Client: The target is a LuxR C-terminal-related transcriptional regulator from Citrobacter.

Target sequence: MSGNESVTVMDSQRYPKVTLNVSISPWVADVLNKKEYMVLEFLLIGFNVKTISDIQRGNIKTISSRKMSIYRKLSIISDTTLYRDLLEQNAIVLSKLDI

Starting binder: NRIERAIKRLKRTFKKKLKEAKKIKKELEEEEEEEDEELEDELEDVDLDLLRIIMRTYQLGRAYGNEDFKRLFDYLIKEYQKVFFQ

Consultant: All structures and binding effects here are computed, not measured, and could be mistaken.

Client: Would you expect Met55Gln + Ile77Leu + Gln81Glu to loosen this binder's hold on the target?

Consultant: Yes, the predicted hold loosens sharply, with no reliable pose. In the starting binder, our template, Met55 on helix 2 lies against target Met38, Glu41, Phe42 and Ile45. On helix 3, Ile77 meets target Ile55, and Gln81 hydrogen-bonds to the target's Asp54 and Ile55 backbone and Arg57. Glutamine may be too polar for the largely greasy patch, and glutamate cannot donate those backbone bonds.

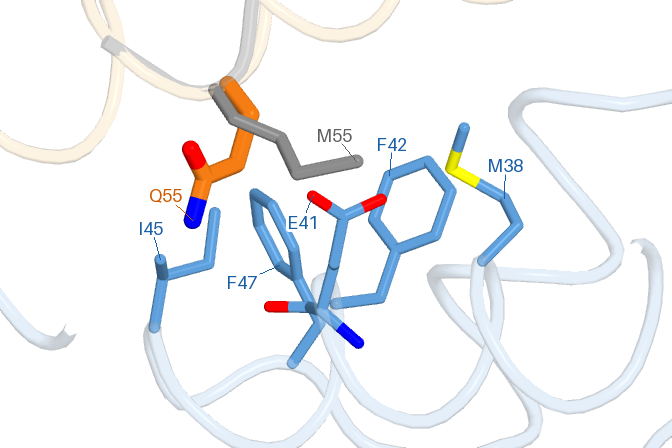
Met55Gln overlaid on the template's pose near target Met38, Glu41, Phe42 and Ile45, with the old side chain gray, the new orange and the target blue. Only one of the repeated predictions is pictured each time, with dashes for its possible hydrogen bonds; the description keeps to bonds found in a majority of the models.

Client: Verdict on Met55Phe + Leu60His?

Consultant: Strongly detrimental in the prediction, with no credible placement. A rigid ring may not fit where flexible Met55 does, while histidine puts polarity where Leu60, also on helix 2, touches target Ile99. Either could be responsible.

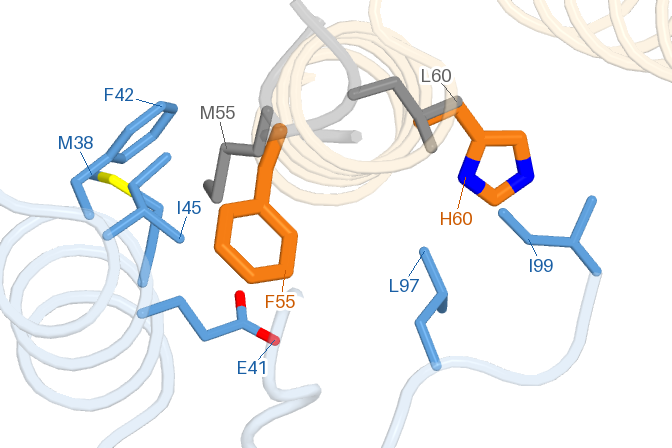
Met55Phe and Leu60His with target Met38, Phe42, Ile45 and Ile99.

Client: Is binding gained or reduced with Lys16Glu + Leu51Asn + Met55Val?

Consultant: Gained, as modelled, so this becomes the template. Val55 keeps target Glu41, Phe42 and Ile45 but gives up Met38. One turn away, Asn51 retains leucine's contacts with target Met38 and Phe42 and adds a hydrogen bond to target Gln56. Position 16, on helix 1, makes no lasting contact either way. Binder Asp41 now pairs with target Lys34, Leu48 reaches target Tyr37, and Tyr58 reaches target Ile45, so compact valine may let helix 2 settle better.

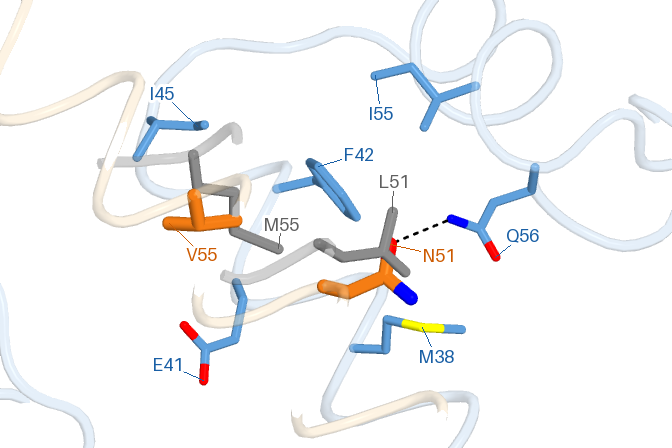
Met55Val and Leu51Asn with target Met38, Phe42, Ile45 and Gln56.

Client: True or false: Asn51Ala + Phe69Leu would boost the binder's predicted affinity.

Consultant: False; it stays about level, and the template stands. Ala51 still touches target Met38 and Phe42, although binder positions 51 and 80 both lose hydrogen bonds to target Gln56. Those bonds therefore look dispensable. On helix 3, leucine loses only Phe69's faint touch on target Ile99.

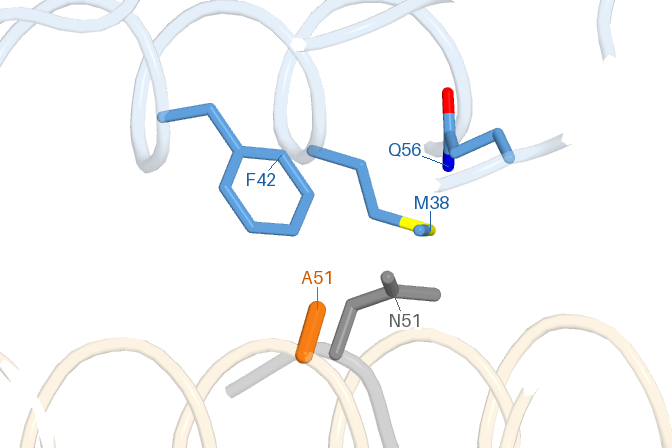
Asn51Ala with target Met38, Phe42 and Gln56.

Client: Would you expect Arg2Phe + Val55Gly to loosen the hold?

Consultant: Yes, considerably, by the prediction. Phe2 on helix 1 meets target Ile99 as arginine does, but Gly55 only grazes target Phe42 and Ile45. Binder Arg56, Ala63 and Tyr64 also lose their contacts. Glycine probably leaves a cavity and weakens the helix.

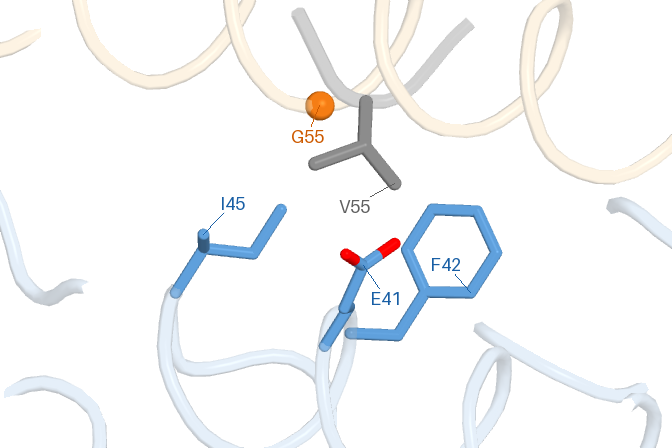
Val55Gly with target Glu41, Phe42 and Ile45.

Client: Verdict on Asp47Glu + Val55Met?

Consultant: Detrimental, as computed. On helix 2, binder Glu47 rests on target Met38, which aspartate only brushes, and Met55 touches the same residues as valine. Contacts with target Lys34 grow, but Asn51 leaves target Met38, and the hydrogen bonds to target Gln56 disappear. The longer side chains may shift the helix.

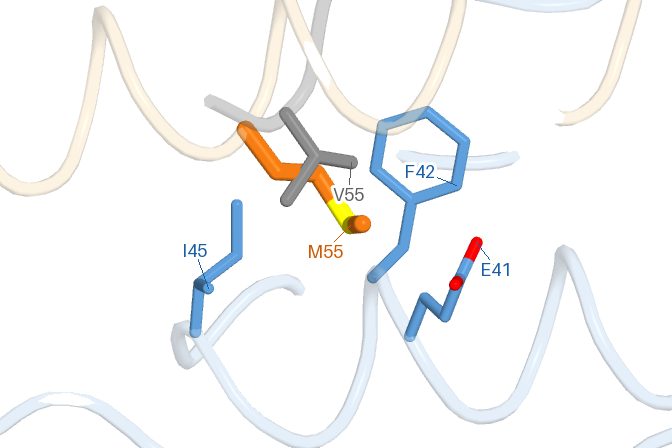
Val55Met with target Glu41, Phe42 and Ile45.

Client: Is binding gained or reduced with Arg2Gln + Phe73Tyr?

Consultant: Neither; predicted binding is essentially unchanged. Gln2 preserves the contact with target Ile99, so arginine's charge seems unnecessary there. On helix 3, Phe73's packing against target Phe47 gives way to tyrosine's light touch on Phe47 and Ile55, at no evident cost.

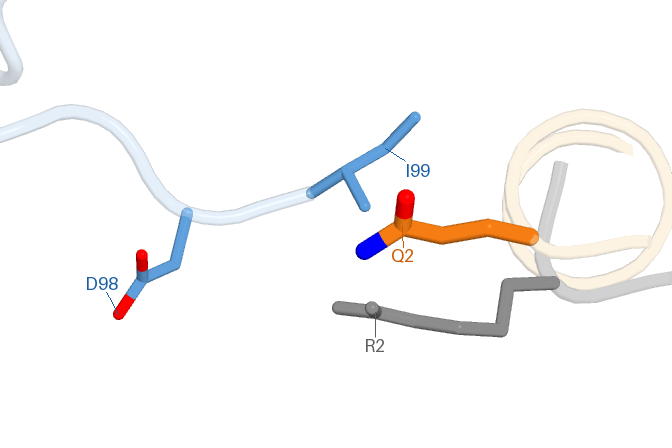
Arg2Gln with target Asp98 and Ile99.

Client: True or false: Leu48Val + Phe73Gln would boost predicted affinity.

Consultant: False; it holds roughly steady. Val48 on helix 2 keeps leucine's contacts with target Tyr37 and Met38 and, like binder Glu44, now leans on target Lys34. Gln73 lets go of target Phe47, so that aromatic pairing is either minor or compensated for.

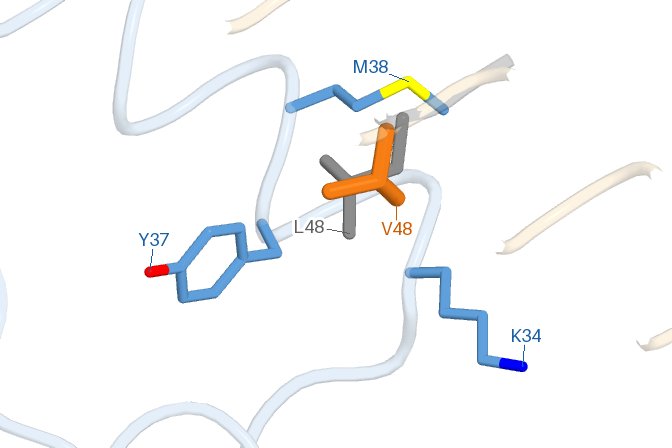
Leu48Val with target Lys34, Tyr37 and Met38.

Client: Would you expect Arg2Asn + Leu60Phe + Arg62Pro to loosen the hold?

Consultant: Yes, the modelled hold is much looser. Asn2 loses target Ile99, while Phe60 meets target Leu97 as the template's leucine does. Position 62 trades a glancing contact with target Ile45 for one with Lys17. Proline lacks the backbone hydrogen a helix needs and may distort helix 2: binder Tyr58 now reaches target Tyr15, while Ala6, Arg56 and Ala63 lose their partners.

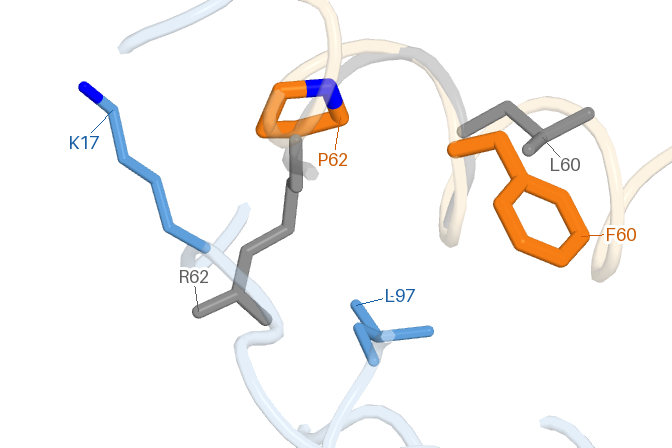
Leu60Phe and Arg62Pro with target Lys17 and Leu97, the old binder overlaid on the new pose.

Client: Verdict on Asn51Tyr + Arg52Tyr + Phe73Leu?

Consultant: Predicted to be very detrimental, leaving no dependable pose. Tyrosine cannot reproduce binder Arg52's salt bridge to target Glu41, and a ring at 51 may crowd target Met38 and Phe42. Position 73 tolerates other replacements, so I suspect the tyrosines.

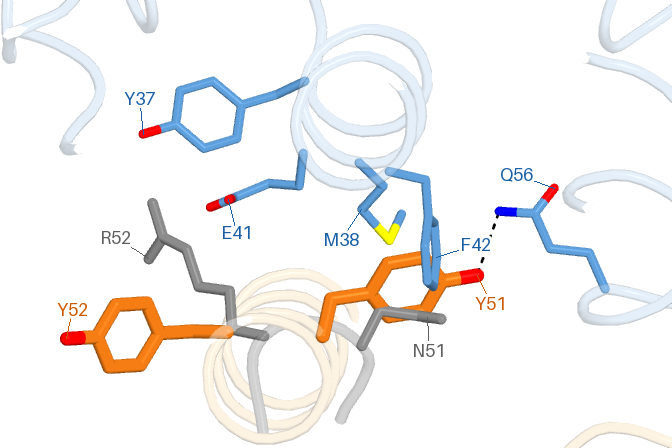
Asn51Tyr and Arg52Tyr with target Met38, Glu41 and Phe42.

Client: Is binding gained or reduced with Ile3Leu + Arg56Glu + Tyr64His?

Consultant: Reduced, in the prediction. Leu3 on helix 1 meets target Ile99 more fully than isoleucine, and His64 keeps tyrosine's contact with it, though Ala6 slips away. On helix 2, Glu56 loses arginine's hydrogen bond to the backbone of target Asp98. Its negative charge may also be unwelcome near that acidic residue.

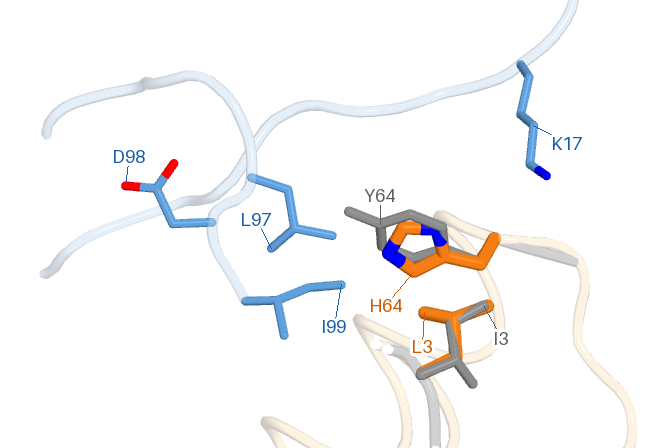
Tyr64His and Ile3Leu with target Leu97, Asp98 and Ile99.

Client: True or false: Ile3Leu + Arg56Gln + Phe73Leu would boost predicted affinity.

Consultant: False; it goes down. None of the new side chains keeps a stable contact, Ala6 again leaves target Ile99, and Tyr80 releases target Gln56. Neutral glutamine also misses the target's Asp98 backbone, suggesting that arginine's reach and bonding matter beyond charge. Both variants carry Ile3Leu, however, so it could share the blame.

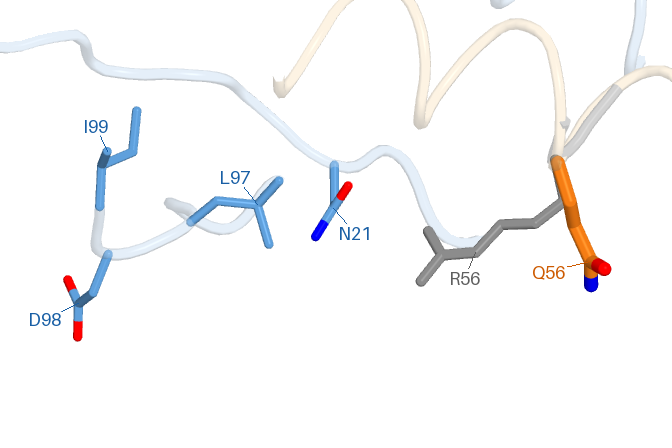
Arg56Gln with target Leu97, Asp98 and Ile99.

Client: Would you expect Asp41Glu + Gln59Lys to loosen the hold?

Consultant: No, the predicted hold tightens, and this is the new template. Both changes sit on helix 2. Binder Glu41 preserves the salt bridge to target Lys34. Lys59 keeps glutamine's packing on target Ile45 and adds hydrogen bonds to target Asn21 and the Val22 backbone, although binder Gln81 drops its bond to target Arg57. Lysine's long stem and charged tip plausibly explain the gain, but neither change appears alone.

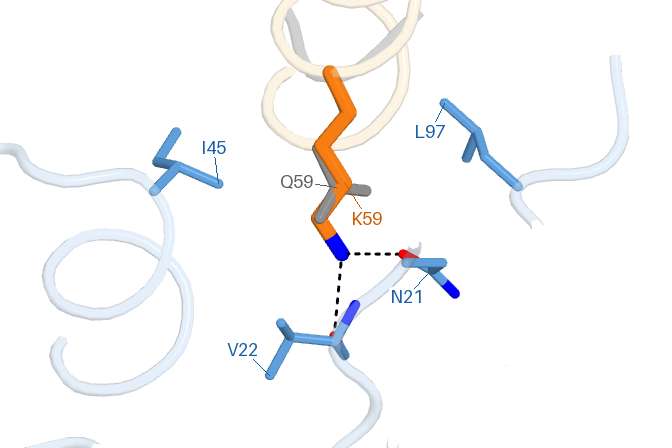
Gln59Lys with target Asn21, Val22 and Ile45.

Client: Verdict on Lys59Ser + Phe73Tyr + Ile77Tyr?

Consultant: Heavily detrimental, as modelled. Short Ser59 loses the bonds to target Asn21 and Val22 and scarcely reaches Ile45. Tyr73 again only skims the target. Tyr77 still meets target Ile55, but its bulk may displace helix 3: Tyr80 loses target Gln56, and Gln81 swaps its bond to the target's Asp54 backbone for one to Arg57.

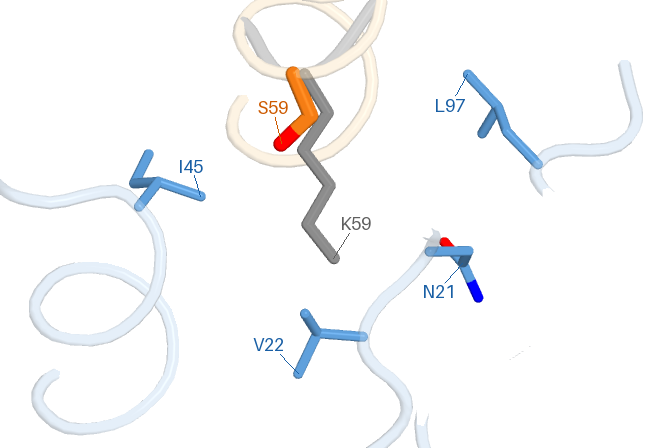
Lys59Ser with target Asn21, Val22 and Ile45.

Client: Is binding gained or reduced with Glu44Gln + Asp47Val + Arg56Tyr?

Consultant: Greatly reduced, by the prediction, with no trustworthy pose. In the template, binder Glu44 just brushes target Lys34 and Lys35, and Asp47 brushes target Met38. Removing these acids may weaken attraction to the lysines, while tyrosine probably cannot replace Arg56's bond to the target's Asp98 backbone.

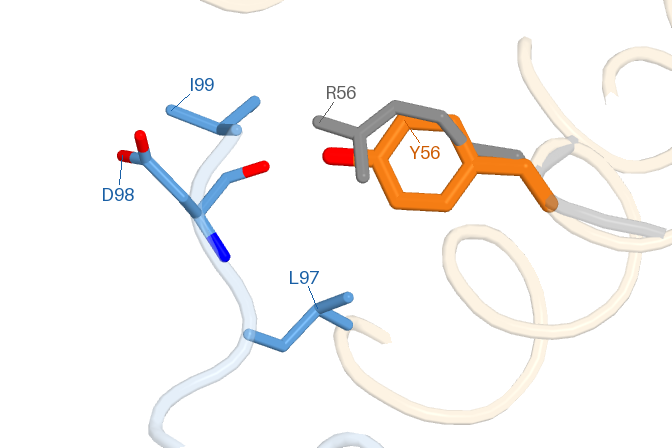
Arg56Tyr overlaid on the template's pose near target Leu97, Asp98 and Ile99.

Client: True or false: Asp45Gln + Phe73Val + Gln81Met would boost predicted affinity.

Consultant: False; it falls steeply, and no convincing pose emerges. Glutamine lacks the charge for binder Asp45's salt bridge to target Lys34, and methionine cannot supply Gln81's hydrogen bonds to the target's Asp54 and Ile55 backbone. Those losses seem likelier causes than shrinking Phe73.

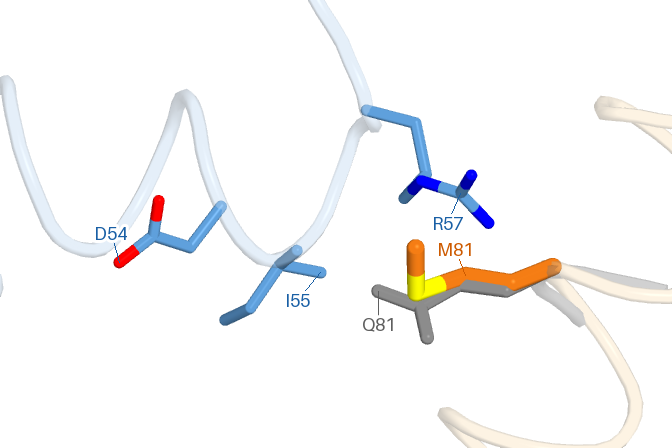
Gln81Met overlaid on the template's pose near target Asp54, Ile55 and Arg57.

Client: Would you expect Phe69Met + Phe85Glu to loosen the hold?

Consultant: No, the predicted hold is about the same. Met69 gives up phenylalanine's contact with target Ile99. In the binder's tail, Glu85 only skims target Arg57, where phenylalanine packs, and forms no salt bridge. Both contacts appear peripheral.

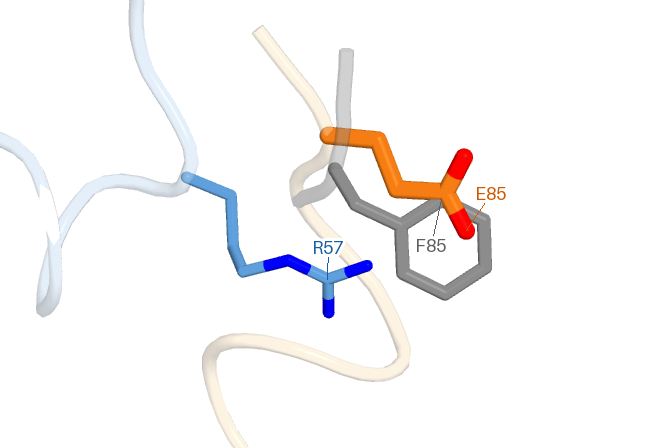
Phe85Glu with target Arg57, the old binder overlaid on the new pose.

Client: Which design is best overall?

Consultant: The template carrying Lys16Glu + Asp41Glu + Leu51Asn + Met55Val + Gln59Lys. It is predicted to bind far better than the starting binder, with a confidently modelled interface.

Final binder: NRIERAIKRLKRTFKEKLKEAKKIKKELEEEEEEEDEELEEELEDVDLDLNRIIVRTYKLGRAYGNEDFKRLFDYLIKEYQKVFFQ

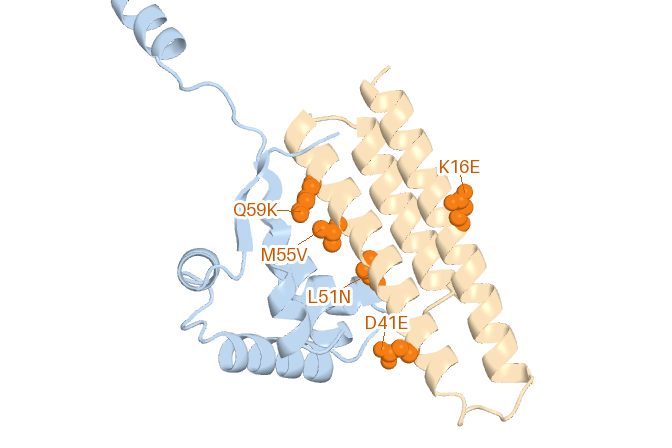
The final complex, with the target pale blue, the binder pale orange and side chains that differ from the start as orange spheres.

Client: What does this target want from a binder?

Consultant: The predictions favor a helix laid across target Met38, Phe42 and Ile45, with compact, hydrophobic valine at binder position 55, a modest side chain at 51, and leucine or valine at 48. Around that core, they favor acids at binder 41 and 45 for target Lys34, Arg52 for target Glu41, Arg56 for the target's Asp98 backbone, and Lys59 for target Asn21 and Val22. Binder Leu60 covers target Leu97 and Ile99, while Ile77 and Gln81 hold the stretch around target Ile55. Binder positions 2, 69, 73 and 85 look more forgiving.

They argue against glycine, glutamine or phenylalanine at binder 55, tyrosine at 51, 52 or 77, proline at 62, and removing the salt bridges or the hydrogen-bond donors at 56, 59 and 81. Because every variant combines changes, these individual preferences remain inferences.